The target is the C-terminal domain of a Mg chelatase-related protein from the Microgenomates group. Its site is mostly helical, with an exposed hydrophobic stretch, polar residues alongside, and loops offering backbone for hydrogen bonds. The binder is a nanobody, numbered sequentially along its chain. All structures and changes in binding here are computational predictions, not observations.

Target sequence: MTIDELLPRVEYSALLCLNRASEQFAFSYRRYESMLRISYTIASLDQSDIVTKHQLLEALQYREQRI

Starting nanobody: QVQLVESGGGLVQAGGSLRLSCAVSGRTFSAYGMGWFRQAPGKEREFVATINWTGSTTLYADSVKGRFTISRDTAKNMVFLQMNSLKIEDTALYYCAVTYYFSERDPDNRKLYTYWGQGTQVTVSS

Backbone model:
Amino acid sequence: MTIDELLPRVEYSALLCLNRASEQFAFSYRRYESMLRISYTIASLDQSDIVTKHQLLEALQYREQRI
Amino acid sequence: QVQLVESGGGLVQAGGSLRLSCAVSGRTFSAYGMGWFRQAPGKEREFVATINWTGSTTLYADSVKGRFTISRDTAKNMVFLQMNSLKIEDTALYYCAVTYYFSERDPDNRKLYTYWGQGTQVTVSS
Repeated sequence: MTIDELLPRVEYSALLCLNRASEQFAFSYRRYESMLRISYTIASLDQSDIVTKHQLLEALQYREQRI
Repeated sequence: QVQLVESGGGLVQAGGSLRLSCAVSGRTFSAYGMGWFRQAPGKEREFVATINWTGSTTLYADSVKGRFTISRDTAKNMVFLQMNSLKIEDTALYYCAVTYYFSERDPDNRKLYTYWGQGTQVTVSS
């Protein structure tokens, strides 16, 4: 699924959240794209066709975890 | 479908001013960055100005810095280019463009801009 196909499935509030994080942490294009794809995977696991702010926030926390 | 429609171009004397507008339809772009590019006859399309999704960050090509001002109206899904102190070399077809990923490091990278308008002609005469 391309980013152009993903973006319509992302809730406006989720996009705002991502864009704030991207500016605050200076995301590369690859990291920005990865956040969208991870958030869509989380939404799919929650049986949702739409990426909400909840899934995006979850994706941001997973990428920041230290293992 | 996303459409970008530029307006406000025309003929103006050197030293004059014009204000370009770009209206985006089909989807709200308040979360996206917006920019202006231009293309003179026989030249490559070149970067003019870009603005992030909040309007808090603006970047300009050196050739227009201090003369042009980019702004946006998020409620109306519009971006503007105020062009002051126009020069003959500013004559070009001006394009509005949108990006979902705003880059301060590489603002002139056309490949980051996903949707483009058809352009509006600006002609500066002496």

Initially, CDR1 lies across target L7, Y12 and L15. CDR2 reaches target E23 through N52 and W53, while CDR3 meets target Y29 through Y100, Y101 and L112. Each trial is compared with the working design, the best so far.

## Trial 1

Y101W + R105I alters CDR3. Binder Y101 rests against target S28, Y29 and Y32 and hydrogen-bonds to the backbone of F27 and Y29; binder R105 has no lasting contact. The variant is a poorer predicted binder and cannot be placed reliably. Tryptophan is bulkier and lacks the hydroxyl, which may matter.

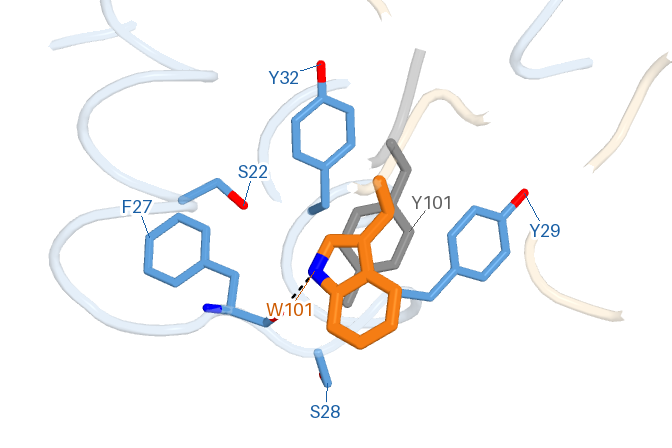
Y101W near target F27, Y29 and Y32, with the old side chain gray, the new one orange and target residues blue. Here and below, any dashes link polar atoms that lie close in one sampled model; the text follows the consensus of the predictions, so the two can differ.

## Trial 2

Y100L + Y101R replaces both neighboring tyrosines. Binder Y100 contacts target I3, L7, Y29 and Y32, hydrogen-bonding to Y29 and, through its own backbone, to Y32. The pair underperforms in silico, leaving the binding mode uncertain. Leucine stays hydrophobic, but flexible, charged arginine probably substitutes badly for a ring.

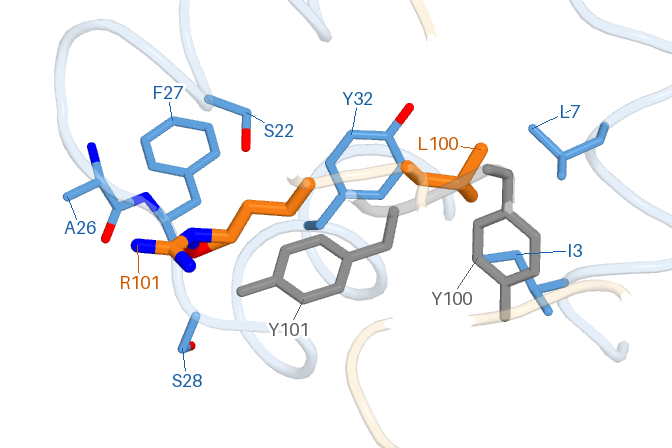
Y100L + Y101R beside target I3, L7, F27 and Y32.

## Trial 3

Y100I + Y101V puts branched aliphatic residues at the same positions, which face target L7, Y29 and Y32. This is inferior by the score, with no dependable placement. Valine may be too short to fill the space at 101.

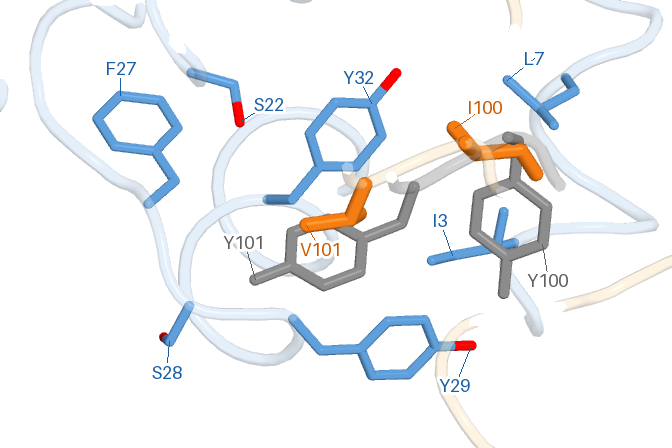
Y100I + Y101V with target L7, Y29 and Y32.

## Trial 4

W53E + Y101M changes CDR2 and CDR3 together. Binder W53 lies along target L16, N19, R20 and E23, hydrogen-bonding to the last. The swaps are predicted to destabilize the complex, and no convincing arrangement emerges. Glutamate would bring negative charge near target E23, though losing either aromatic could be responsible.

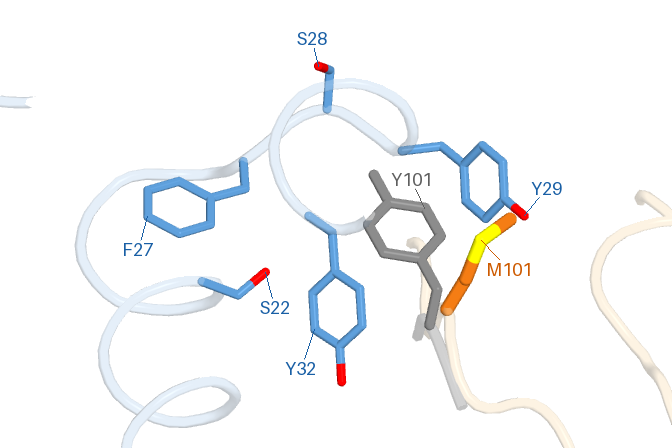
Y101M laid onto the earlier design's pose, near target F27, Y29 and Y32.

## Trial 5

S30G + T54S trims CDR1 and CDR2. Binder S30 touches and hydrogen-bonds to target Y12, while binder T54 makes no regular contact. The result is a better predicted binder and becomes the working design.

G30 only brushes target Y12 and L16, and S54 grazes target E23. Binder T28 takes over contact with target L15 from binder Y32. Glycine may let CDR1 settle differently, but neither swap is isolated.

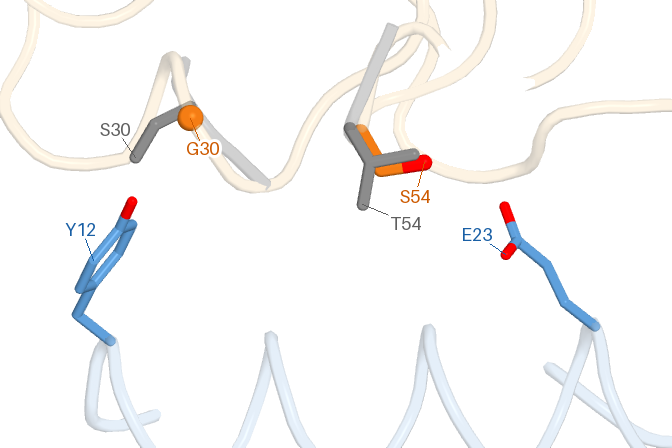
S30G + T54S beside target Y12 and E23.

## Trial 6

R27D + Y100I reverses a CDR1 charge and removes the ring spanning target I3, L7, Y29 and Y32. Binder R27, initially bonded to the target L7 backbone, now just skims Y12. The variant underperforms badly in silico and cannot be positioned with confidence. Perhaps too little support remains around target L7.

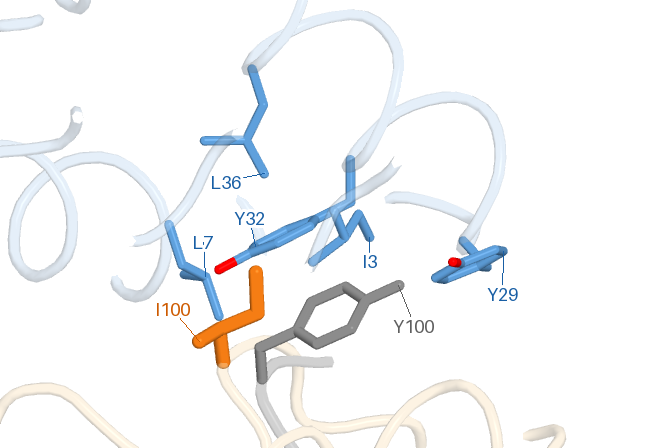
Y100I among target I3, L7, Y29 and Y32.

## Trial 7

T28D + Y101N replaces the threonine against target Y12 and L15 and the tyrosine against target Y29 and Y32. It is a much poorer predicted binder, with an unresolved interface. Both swaps put small polar groups against largely nonpolar surfaces, a likely cost.

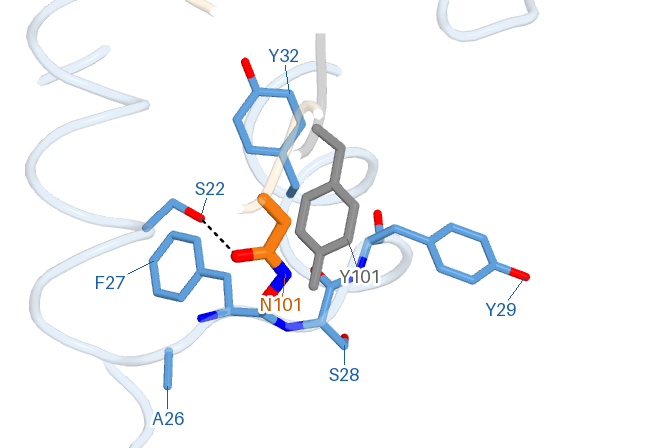
Y101N near target F27, S28, Y29 and Y32.

## Trial 8

R27N + T28Q + N52S changes the marginal arginine, the threonine on target Y12 and L15, and the asparagine bonded to target E23. The design performs about equally in silico and is not kept. Q28 preserves the threonine's contacts and adds a hydrogen bond to the target V10 backbone, while N27 and S52 disengage. Gain and loss may cancel.

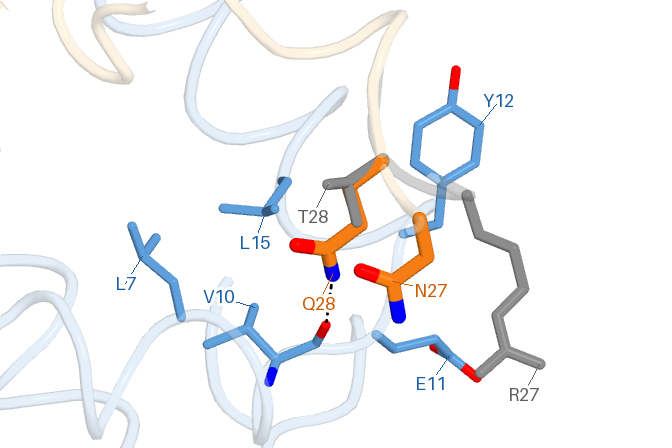
T28Q + R27N with target V10, Y12 and L15.

## Trial 9

R27F + G30T + Y101L enlarges a glycine and replaces an arginine, both at the edge of target Y12, and removes the tyrosine bonded to the target's backbone. The combination is far inferior by the score and has no trustworthy docking. Leucine offers neither ring nor hydroxyl, although the CDR1 swaps could also contribute.

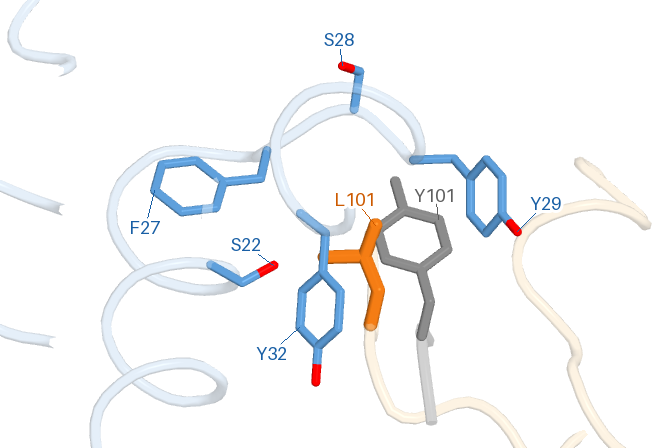
Y101L facing target F27, Y29 and Y32.

## Trial 10

R27W + G30F + Y101F makes the positions skirting target Y12 aromatic and deletes the hydroxyl from binder Y101. The set is predicted to destabilize the complex.

F101 still rests on target S28, Y29 and Y32 but loses the backbone hydrogen bonds, suggesting that the ring seats the residue and the hydroxyl secures it. W27 finds no partner, F30 hardly reaches target Y12, and binder T28 loses target L15, so CDR1 may share the blame.

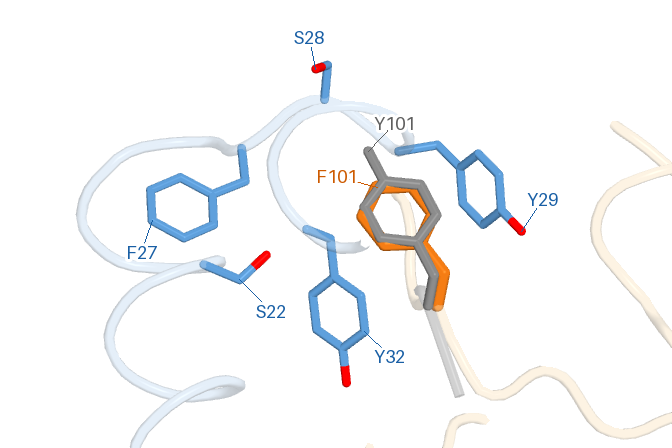
Y101F against target S28, Y29 and Y32.

## Trial 11

Y100R + Y101T makes a charged and a small polar residue of the rings covering target I3, L7, Y29 and Y32. Predicted binding is much poorer, and the nanobody's placement is doubtful. Neither side chain seems suited to covering this hydrophobic patch.

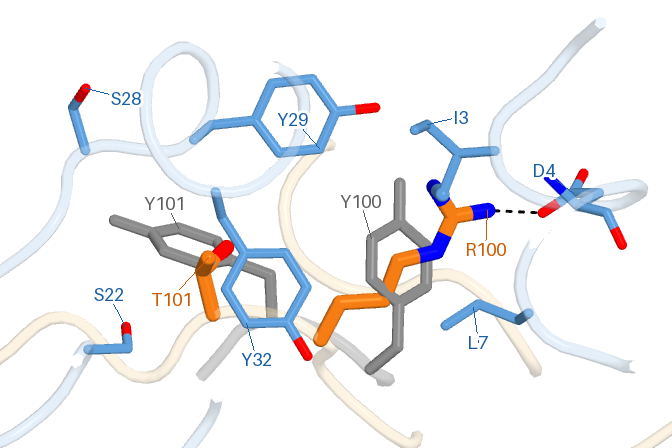
Y100R + Y101T near target I3, L7, Y29 and Y32.

## Trial 12

T28R + Y115Q lengthens the residue on target Y12 and L15 and replaces a CDR3 tyrosine with no persistent contact. This outperforms the working design in silico and succeeds it.

R28 lies against target P8 and L15 and hydrogen-bonds to the backbone of P8 and V10. Its long stem can cover nonpolar surface while its tip reaches carbonyls. That is the likelier source of the gain, since Q115 stays off the target.

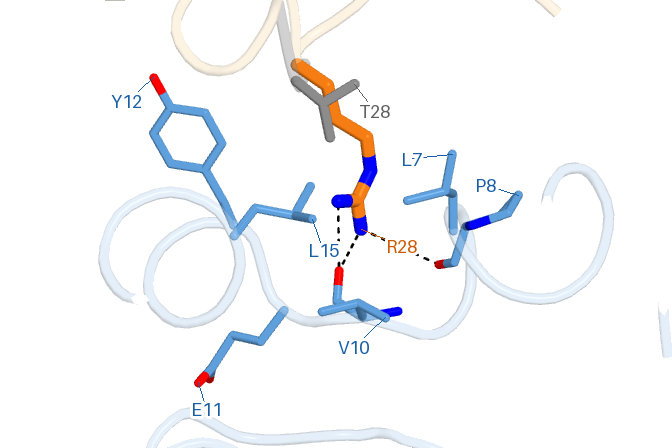
T28R beside target P8, V10, Y12 and L15.

## Trial 13

R105M + L112I alters the flanks of the CDR3 contact. Binder R105 now hydrogen-bonds to the target A26 backbone, and binder L112 leans on target Y29. The pair is predicted to destabilize the complex greatly.

M105 loses the bond and I112 scarcely meets target Y29, although binder R28 gains target Y12. Methionine cannot replace arginine's donors, and isoleucine's earlier branching probably shortens its reach.

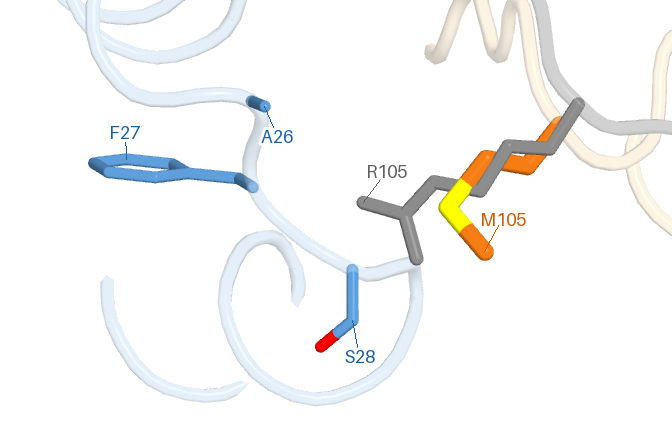
R105M near target A26, F27 and S28.

## Trial 14

R28H + A31V replaces the arginine bonded to the target's backbone and enlarges an alanine that sits on target Y12 and L15, its own backbone bonded to target N19. The variant is inferior by the score.

H28 touches target Y12 and L15 but makes no backbone bonds. V31 keeps alanine's contacts and adds target L16. That extra packing apparently fails to repay the lost bonds, or crowds the loop.

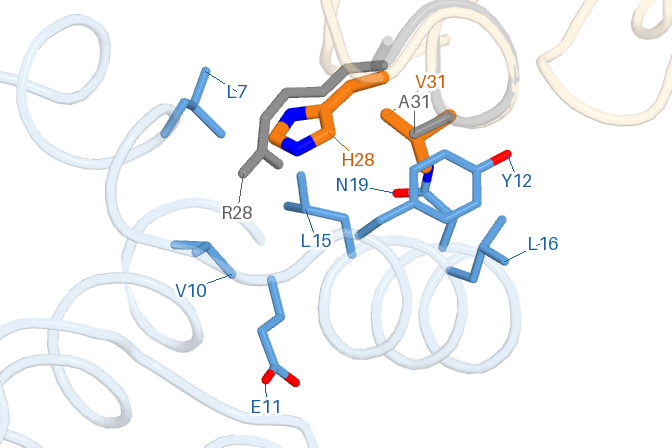
R28H + A31V with target V10, Y12, L15 and L16.

## Trial 15

R27D + G33S + Y100I combines the swaps of trial 6 with one at a noncontacting CDR1 glycine. Binder R27 still skims target Y12, and binder Y100 has added a hydrogen bond to target E33. The trio is predicted to stabilize the complex and becomes the working design.

I100 keeps only nonpolar contact with target L7 and Y32, D27 remains peripheral, and S33 stays off the target. Binder R28 gains target Y12 and a bond to the L7 backbone, while binder N52 settles against target E23. The reversal from trial 6 may reflect support from R28, now present, or loop reshaping by S33.

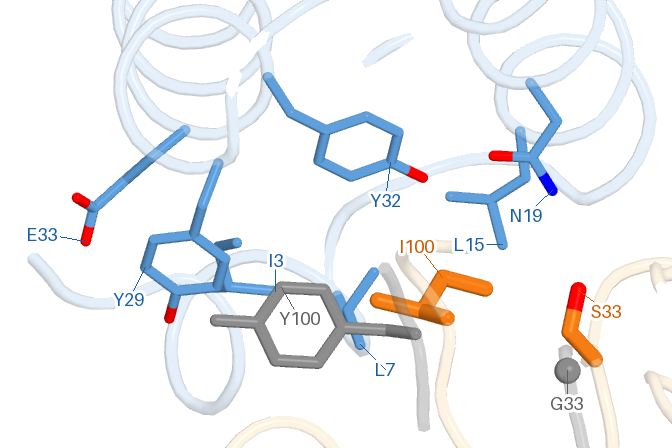
Y100I + G33S near target L7, L15, N19 and Y32.

## Trial 16

I100Y + T114S restores tyrosine where isoleucine meets target L7 and Y32, and shortens a threonine grazing target D4. This is a poorer predicted binder.

Y100 touches target L7 and bonds through its backbone to target Y32, but does not recover its earlier spread; S114 leaves the target. Isoleucine may fit this version of the interface better, though T114S confounds the comparison.

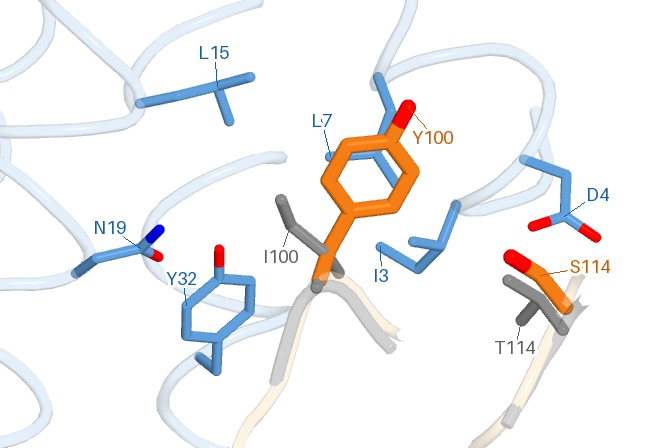
I100Y + T114S beside target D4, L7 and Y32.

## Trial 17

A31W + Y101Q enlarges the alanine on target Y12 and L15 and replaces the tyrosine nestled among target F27, S28, Y29 and Y32. It underperforms severely in silico, with no credible placement. Tryptophan probably overcrowds CDR1, and glutamine lacks the ring.

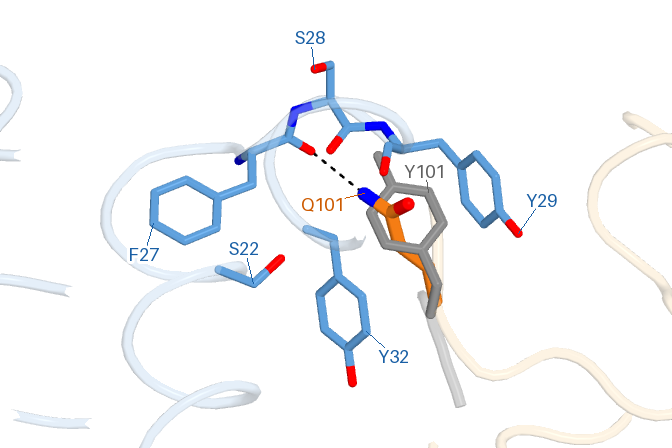
Y101Q among target F27, S28, Y29 and Y32.

## The final design and what the target favors

The best design is that of trial 15, carrying R27D + T28R + S30G + G33S + T54S + Y100I + Y115Q. It is a far better predicted binder than the start, with a confidently modelled interface.

Final nanobody: QVQLVESGGGLVQAGGSLRLSCAVSGDRFGAYSMGWFRQAPGKEREFVATINWSGSTTLYADSVKGRFTISRDTAKNMVFLQMNSLKIEDTALYYCAVTIYFSERDPDNRKLYTQWGQGTQVTVSS

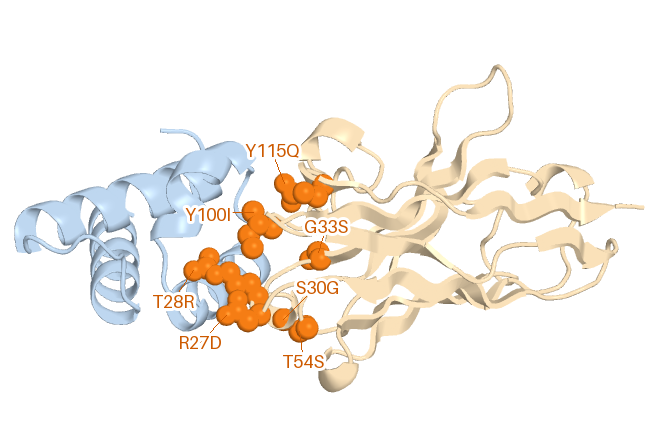
The whole final complex, target pale blue and binder pale orange, with side chains that differ from the start as orange spheres.

The predictions favor tyrosine at binder 101, covering target Y29 and Y32 while bonding to the nearby backbone. Every replacement fares worse, although each comes with other swaps. At binder 28 they favor a long hydrogen-bond donor, best arginine, crossing target Y12 and L15 to reach the L7 and V10 backbone.

Binder 100 suits a hydrophobic residue against target L7 and Y32, with isoleucine or tyrosine preferred depending on context. Small residues are favored at binder 30 and 31. Binder W53 and N52 hold the region around target E23, L112 covers target Y29, and R105 appears worth keeping despite its intermittent contact. The predictions argue against added bulk beside target Y12, acidic residues at binder 28 or 53, and giving up hydrogen bonds to the target's backbone for extra nonpolar contact.